# Side-chain choices in a minibinder against a bacterial hemoglobin

The target was a hemoglobin from Betaproteobacteria: MCQHASPPTPAAEHHCACQQQAGPHPGKRVPAAPELILPEVPFPSLRVIEALGEHGLRQLVAQHHALLRQSAIGHLFAQDAAQFAQLVERVADFVVEACGGAAQYTPAHGHTCMRTRHFPFTIDEAAREVWLTLLWQALADCAAPAAVREEYWAWMEPFSLRMINRRTTKAQPARWGYAEMAARHA

The starting design was a 65-residue minibinder: SWGEYMEDVFNEGFALLLVHRSGLTEEQKAELRRQVEELAEELIEGEISRKEFMRRVRAAKRALQ

Predicted structure:
């Protein structure tokens, strides 16, 4: 059904068809002070896709999400296999295009339920750390040169700050280089 | 779902990619990036659809040329 932050027990009665009125807006993506600093994101060079290929990039995305689904934050993902596969495919389309591959990502969908998607879940600093840890693991297992894995990480690590929708600490989230993450998991 | 939330986040990522690959000057790119980030807040808050988000990003880019 719709997953809102603070689900009132809707009249079970009601759900999810693009008809919920706009819920309360929590303000900026990071509503607690201090505000989250979002650095510019370095997009990957062509050497990433030259080394991995479109297929290799899709495999990397799929592996990362397979790990995520079975992780401490796995409950955040749709249980329906087709919905999960759809997400993975769309993420892979974005990643392939961002790396210079086929332009298959479709950012504009005619979906109308935007306002009913204010979700009762938290993506905080700890959730981002799980997400990054498993990205590192997927990269460690892929057959790409270290420089390519590091460049992919350098893109995704700062980009992932945009996932945070609730602060659980006043400090800025931790930042990790690729090698630094490896040392934490040695 | 987190998947739906992450699609909004990735729509912002795609808009930032369009800024990066544009033929705009660096000053124009910085301004367009600022506008993209502002629009992304509206997208994630549910104020505008993904279609409207991209329409406004493209309109902002044209206005800077």

The binder's first helix lay along a largely hydrophobic site, running from target Leu76, Phe77 and Ile123, past Met163, Phe159 and Phe94, to Phe43. Charged target residues bordered it, including Glu40, Arg90, Glu97, Arg117 and Arg162.

All structures and outcomes came from a model that predicted and scored the interface, and none was confirmed by experiment. Each variant was built from and compared with the current lead, initially the starting design. Residues belong to the binder unless identified as the target's.

## Variant 1

Tyrosine was put in place of Ser1 and phenylalanine in place of Gly3. The serine had grazed target Phe119 and Phe121, and the glycine target Leu87. Predicted affinity fell. Phe3 rested against target Leu87 and Arg90, while Tyr1 only brushed target Phe121. These contacts did not explain the decline.

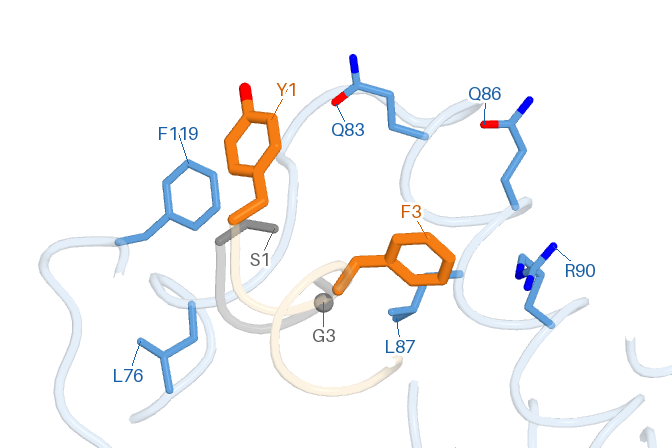
Tyrosine in place of Ser1 and phenylalanine in place of Gly3, with target Leu87, Arg90 and Phe119; old side chains are gray, new ones orange and target residues blue. Only one of the repeated predictions is pictured each time, with dashes for its possible hydrogen bonds; the description keeps to bonds found in a majority of the models.

## Variant 2

This variant carried glutamate in place of both Val9 and Arg33. The valine had packed against target Phe159 and Arg162, and the arginine had formed a salt bridge with target Glu40. The pair was far inferior by the score, and the binder could not be placed reliably. Burying a charge at position 9, turning an attraction into a repulsion at position 33, or both could have been responsible.

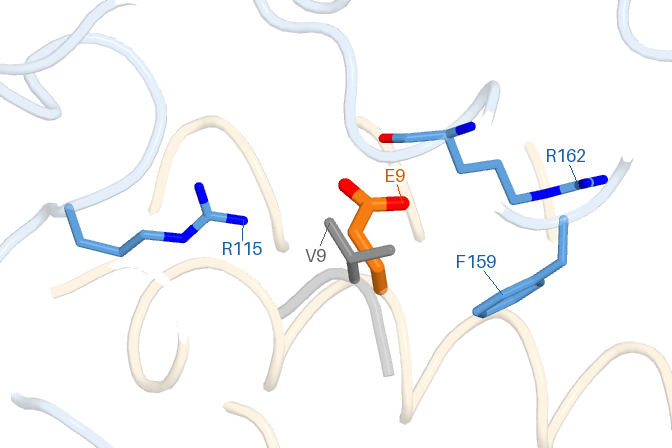
Glutamate in place of Val9, with target Phe159 and Arg162.

## Variant 3

The single mutation was phenylalanine in place of Arg21, which had hydrogen-bonded to the backbone of target Glu97 and Ala98. Predicted affinity fell. Phe21 found no stable partner, and the likely cost was the loss of hydrogen bonds that a phenyl ring cannot supply.

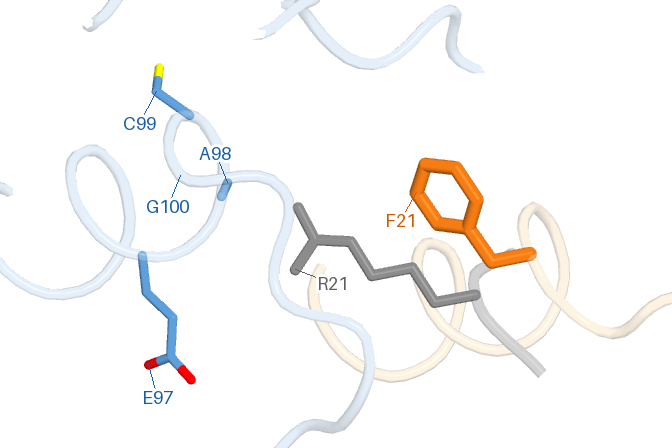
Phenylalanine in place of Arg21, with target Glu97 and Ala98.

## Variant 4

Tryptophan in place of Glu4, which had skimmed target Arg117 and Phe119, accompanied phenylalanine in place of the backbone-binding Arg21. By the score, the result was inferior to the current lead. The binder shifted, bringing Trp4 against target Met114 and Phe21 against target Gly101. The added packing apparently could not make up for the arginine's hydrogen bonds.

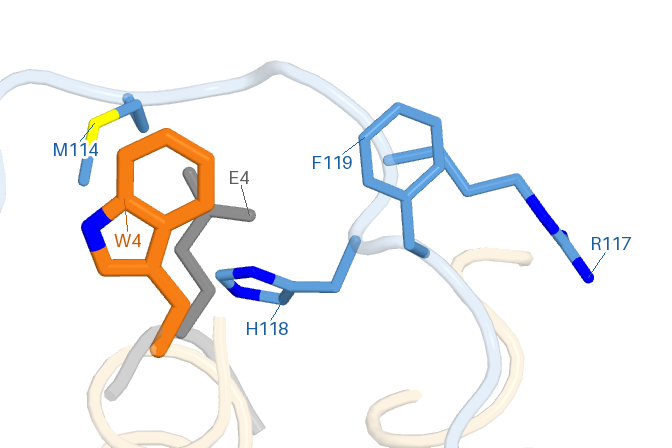
Tryptophan in place of Glu4, with target Met114, Arg117 and Phe119.

## Variant 5

Leucine stood in place of Asp8, the salt-bridge partner of target Arg117. Predicted affinity was essentially unchanged, and the mutation was not kept. Leu8 made no lasting contact with the target, suggesting that the bridge had contributed little, as is common for ion pairs exposed to water.

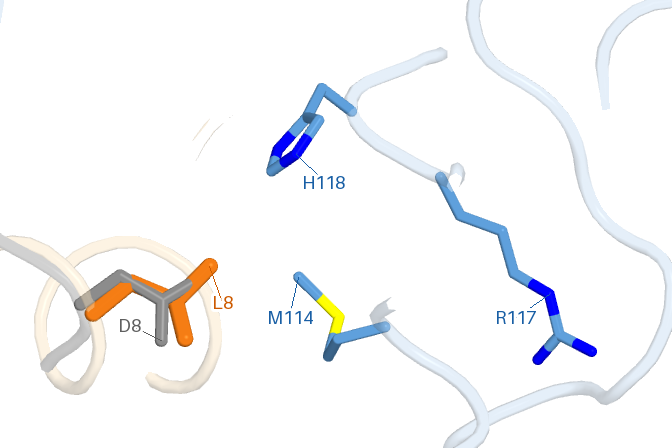
Leucine in place of Asp8, with target Met114 and Arg117.

## Variant 6

Asparagine was put in place of Gly46, a loop residue in light contact with target Met114 and Arg115. The variant scored about level with the current lead and was set aside. Asn46 packed against and hydrogen-bonded to target Arg117, which also bonded to the backbone of binder Ile48. The cost of removing water from these polar groups may have cancelled the gain.

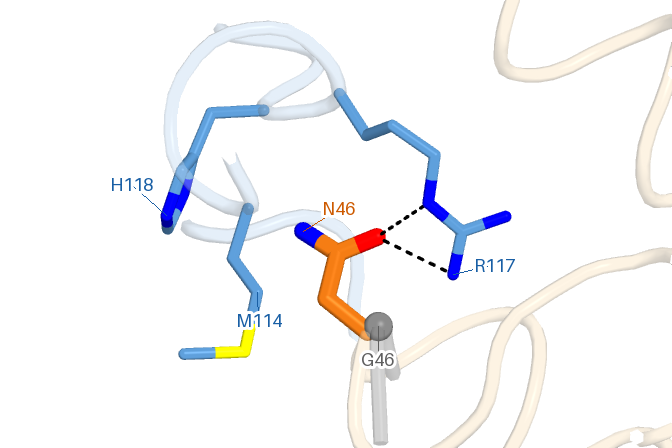
Asparagine in place of Gly46, with target Met114 and Arg117.

## Variant 7

Aspartate in place of Glu12 was combined with tyrosine in place of Leu16. The glutamate had formed salt bridges with target Arg29 and Arg162, and the leucine had lain against target Phe43 and Arg162. The combination proved inferior by the score. The binder settled in a different orientation, where Asp12 still paired with target Arg162 but not Arg29, and Tyr16 retained only target Phe43. Either the shorter acid or the bulkier ring may have disturbed the original fit.

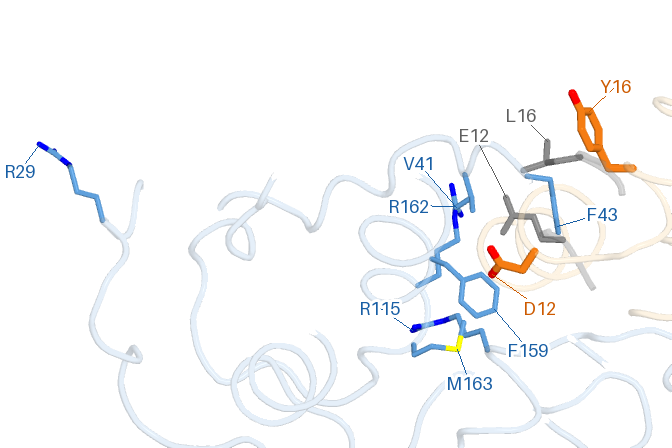
Aspartate in place of Glu12 and tyrosine in place of Leu16, with target Arg29, Phe43 and Arg162.

## Variant 8

Phenylalanine was put in place of Trp2 and valine in place of Glu47. The tryptophan had sat among target Leu76, Phe77, Ile123 and Trp131, while the glutamate had scarcely reached target Arg115. Predicted affinity rose, and this variant became the current lead.

Phe2 occupied the same hydrophobic cluster, exchanging target Trp131 for target Phe121; Val47 had no steady partner. The smaller ring may have fitted better, although neither mutation was tested alone.

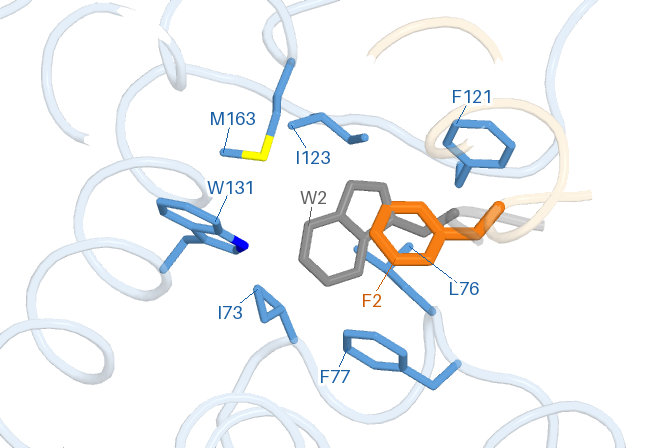
Phenylalanine in place of Trp2, with target Leu76, Phe77, Phe121, Ile123 and Trp131.

## Variant 9

The mutations were tyrosine in place of Glu12 and lysine in place of Phe14. In the current lead, the glutamate paired with target Arg162, and the phenylalanine touched target Phe94, Tyr105 and Pro107. The variant was superior by the score, and both mutations were carried forward.

Tyr12 lay against target Arg162, while Lys14 formed a salt bridge with target Glu97 and a hydrogen bond to the backbone of target Tyr105. Aromatic rings associate well with arginine, and lysine plausibly suited this polar edge of the site, but the two contributions could not be separated.

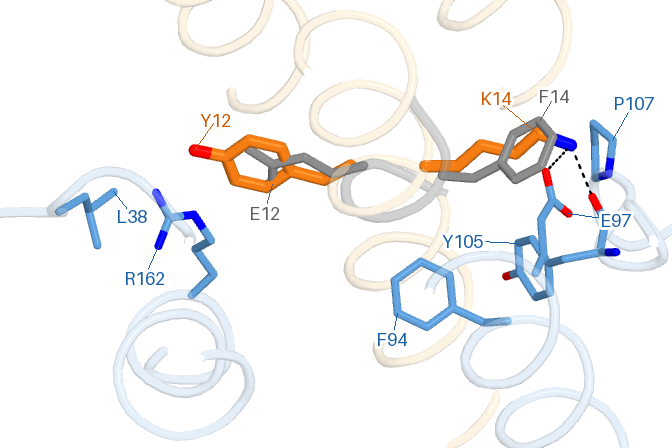
Tyrosine in place of Glu12 and lysine in place of Phe14, with target Glu97, Tyr105 and Arg162.

## Variant 10

Isoleucine stood in place of Ser1, which had grazed target Phe121, and lysine in place of Leu16, which had packed against target Phe43 and Arg162. Predicted affinity fell sharply. The binder docked differently, with Lys16 bonding to the backbone of target Pro44 and Cys99 and Ile1 just reaching target Arg162. A positive charge probably sat poorly between a phenyl ring and an arginine, though Ile1 may have contributed.

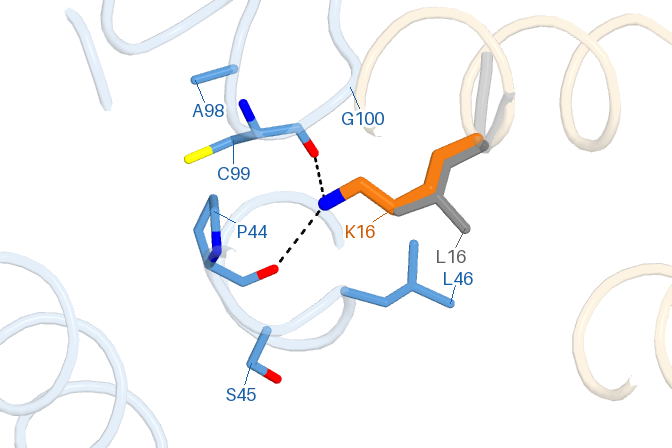
Lysine in place of Leu16, with target Pro44, Leu46, Cys99 and Gly100 and the old binder superimposed on the new pose.

## Variant 11

Leucine was put in place of Phe10, whose ring had contacted target Val91, Phe94, Tyr105 and Phe159. Predicted affinity rose, making this the current lead. Leu10 gave up target Phe159, kept the other partners and reached target Arg90, while binder Met6 gained contact with target Leu87. The smaller, branched side chain probably let the helix seat better while keeping the contact nonpolar.

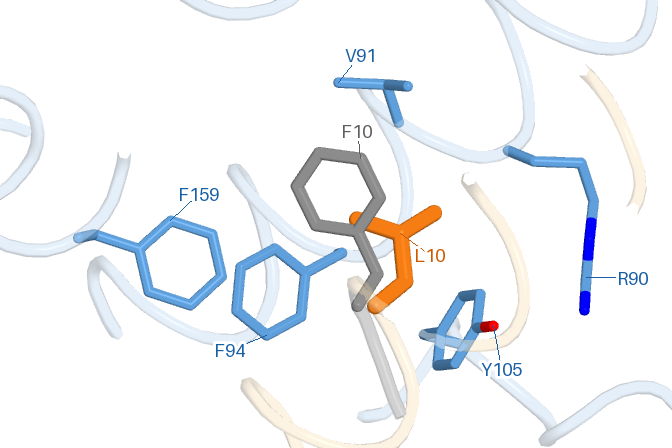
Leucine in place of Phe10, with target Arg90, Val91, Phe94, Tyr105 and Phe159.

## Variant 12

Glutamate in place of Leu10 came with phenylalanine in place of His20. The leucine had nestled among target Arg90, Val91, Phe94 and Tyr105, and the histidine had touched target Phe43. By the score, this variant was far inferior.

In a shifted pose, Glu10 formed a salt bridge with target Arg90 and a hydrogen bond to target Tyr105, but binder Glu7 lost its own bridge to that arginine. Phe20 met target Pro42 and Phe43. The new polar bonds probably failed to repay the burial of a charge, although an effect of Phe20 could not be excluded.

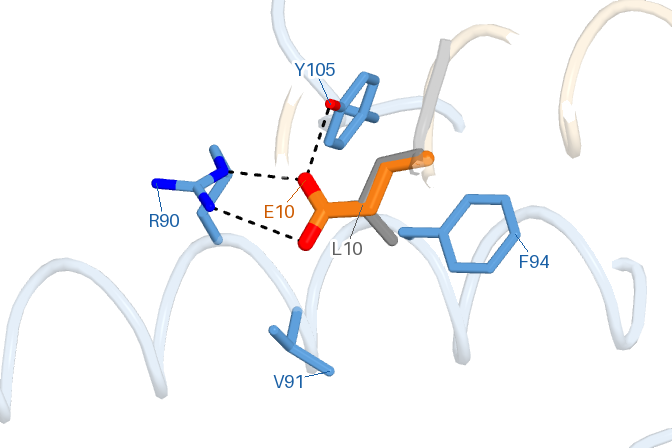
Glutamate in place of Leu10, with target Arg90, Val91, Phe94 and Tyr105.

## Variant 13

This variant had phenylalanine in place of Val9 and leucine in place of Arg50. The valine had rested on target Phe159 and Met163, and the arginine had brushed target Ala108 and Gly110. Predicted affinity held about steady, so the current lead stayed. Phe9 kept the valine's partners and added target Arg162, while Leu50 made no persistent contact. Position 9 seemed to tolerate a larger hydrophobic group without clear benefit.

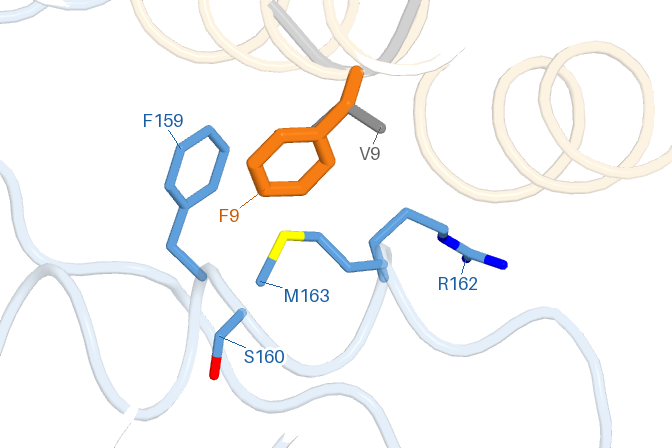
Phenylalanine in place of Val9, with target Phe159, Arg162 and Met163.

## Variant 14

Lysine was put in place of Leu17 and isoleucine in place of Glu45. The leucine had packed against target Phe43, Glu97 and Ala98, whereas the glutamate had only skimmed target Thr116 and Arg117. The variant was inferior by the score. The binder took up another position, with Lys17 against target Gly100 and Ile45 grazing target Glu40. Loss of the leucine's nonpolar packing was the likelier cause, though it was not isolated.

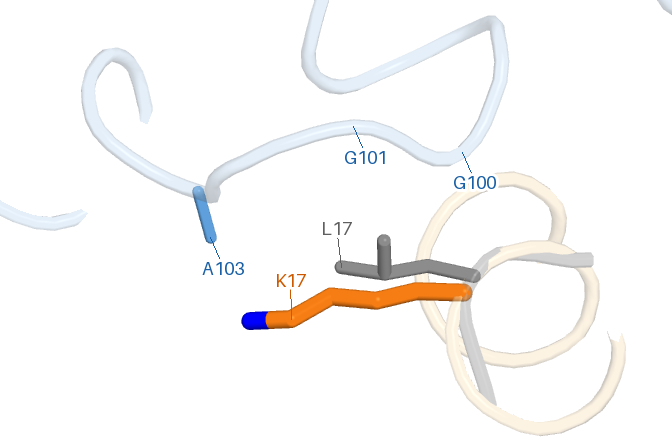
Lysine in place of Leu17, with target Gly100, Gly101 and Ala103 and the old binder superimposed on the new pose.

## Variant 15

Lysine in place of Val9 was paired with aspartate in place of Gly46. The valine had contacted target Phe159 and Met163, and the glycine had lightly touched target Met114, Thr116 and Arg117. Predicted affinity fell. Asp46 gained a salt bridge with target Arg117, and Lys9 bonded to the backbone of target Arg162 but lost the valine's partners. Binder Tyr5 also stopped packing against target Met163. The lost hydrophobic contact may have outweighed the polar gains.

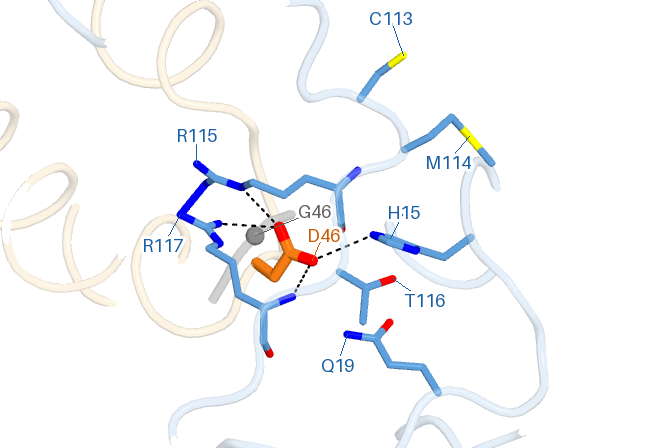
Aspartate in place of Gly46, with target Met114, Thr116 and Arg117.

## Variant 16

Methionine stood in place of Tyr12, which had lain against target Arg162, and valine in place of Leu17, which had touched target Phe43, Glu97 and Ala98. The pair was inferior by the score. Met12 still met the arginine, while Val17 kept target Phe43 and Ala98 but not Glu97. The missing aromatic ring, valine's shorter reach or its lower helix propensity could each have mattered.

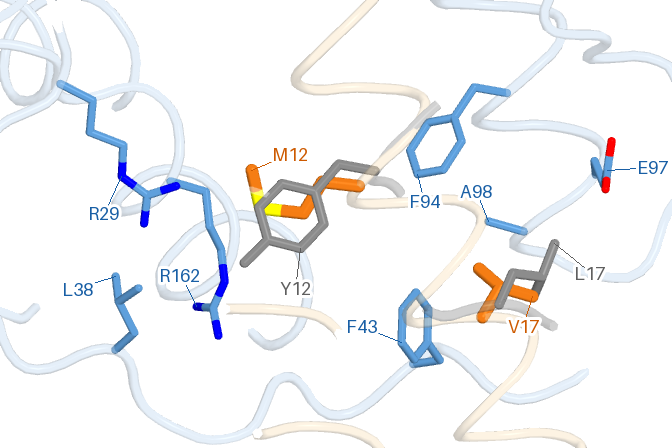
Methionine in place of Tyr12 and valine in place of Leu17, with target Phe43, Glu97, Ala98 and Arg162.

## The final design and what the target favored

Variant 11 was the best overall, far superior to the starting design by the score. It carried phenylalanine in place of Trp2, leucine in place of Phe10, tyrosine in place of Glu12, lysine in place of Phe14 and valine in place of Glu47.

Its sequence was: SFGEYMEDVLNYGKALLLVHRSGLTEEQKAELRRQVEELAEELIEGVISRKEFMRRVRAAKRALQ

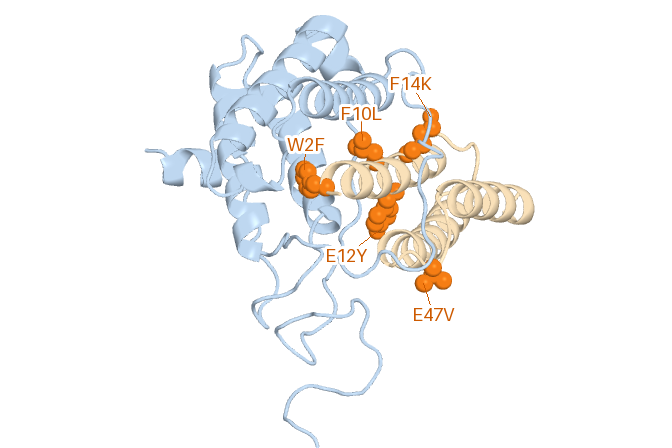
The final complex, with the target pale blue, the binder pale orange and the side chains that differ from the start as orange spheres.

The predictions favored a hydrophobic face on the first helix, where fit seemed to matter more than bulk. Phe2 occupied the cluster around target Phe77, and Leu10 lay against target Val91 and Phe94. Tyr5 and Met6, neither of which was varied, joined Val9 over target Met163, while Leu16 and Leu17 covered target Phe43.

Along the edges, the predictions favored Arg21 bonding to the target backbone and, as a pair, Tyr12 against target Arg162 and Lys14 beside target Glu97. Binder Glu7, Arg33 and Glu37 formed salt bridges with target Arg90, Glu40 and Arg162, respectively, though their individual worth was untested. Gaining or losing contact with target Arg117 made little difference.

The predictions disfavored phenylalanine at position 21 and every variant with a charge at position 9, 10, 16 or 17. Each such charge came with a second mutation, but the pattern argued for keeping those positions nonpolar, even where a charged side chain could form a new hydrogen bond or salt bridge.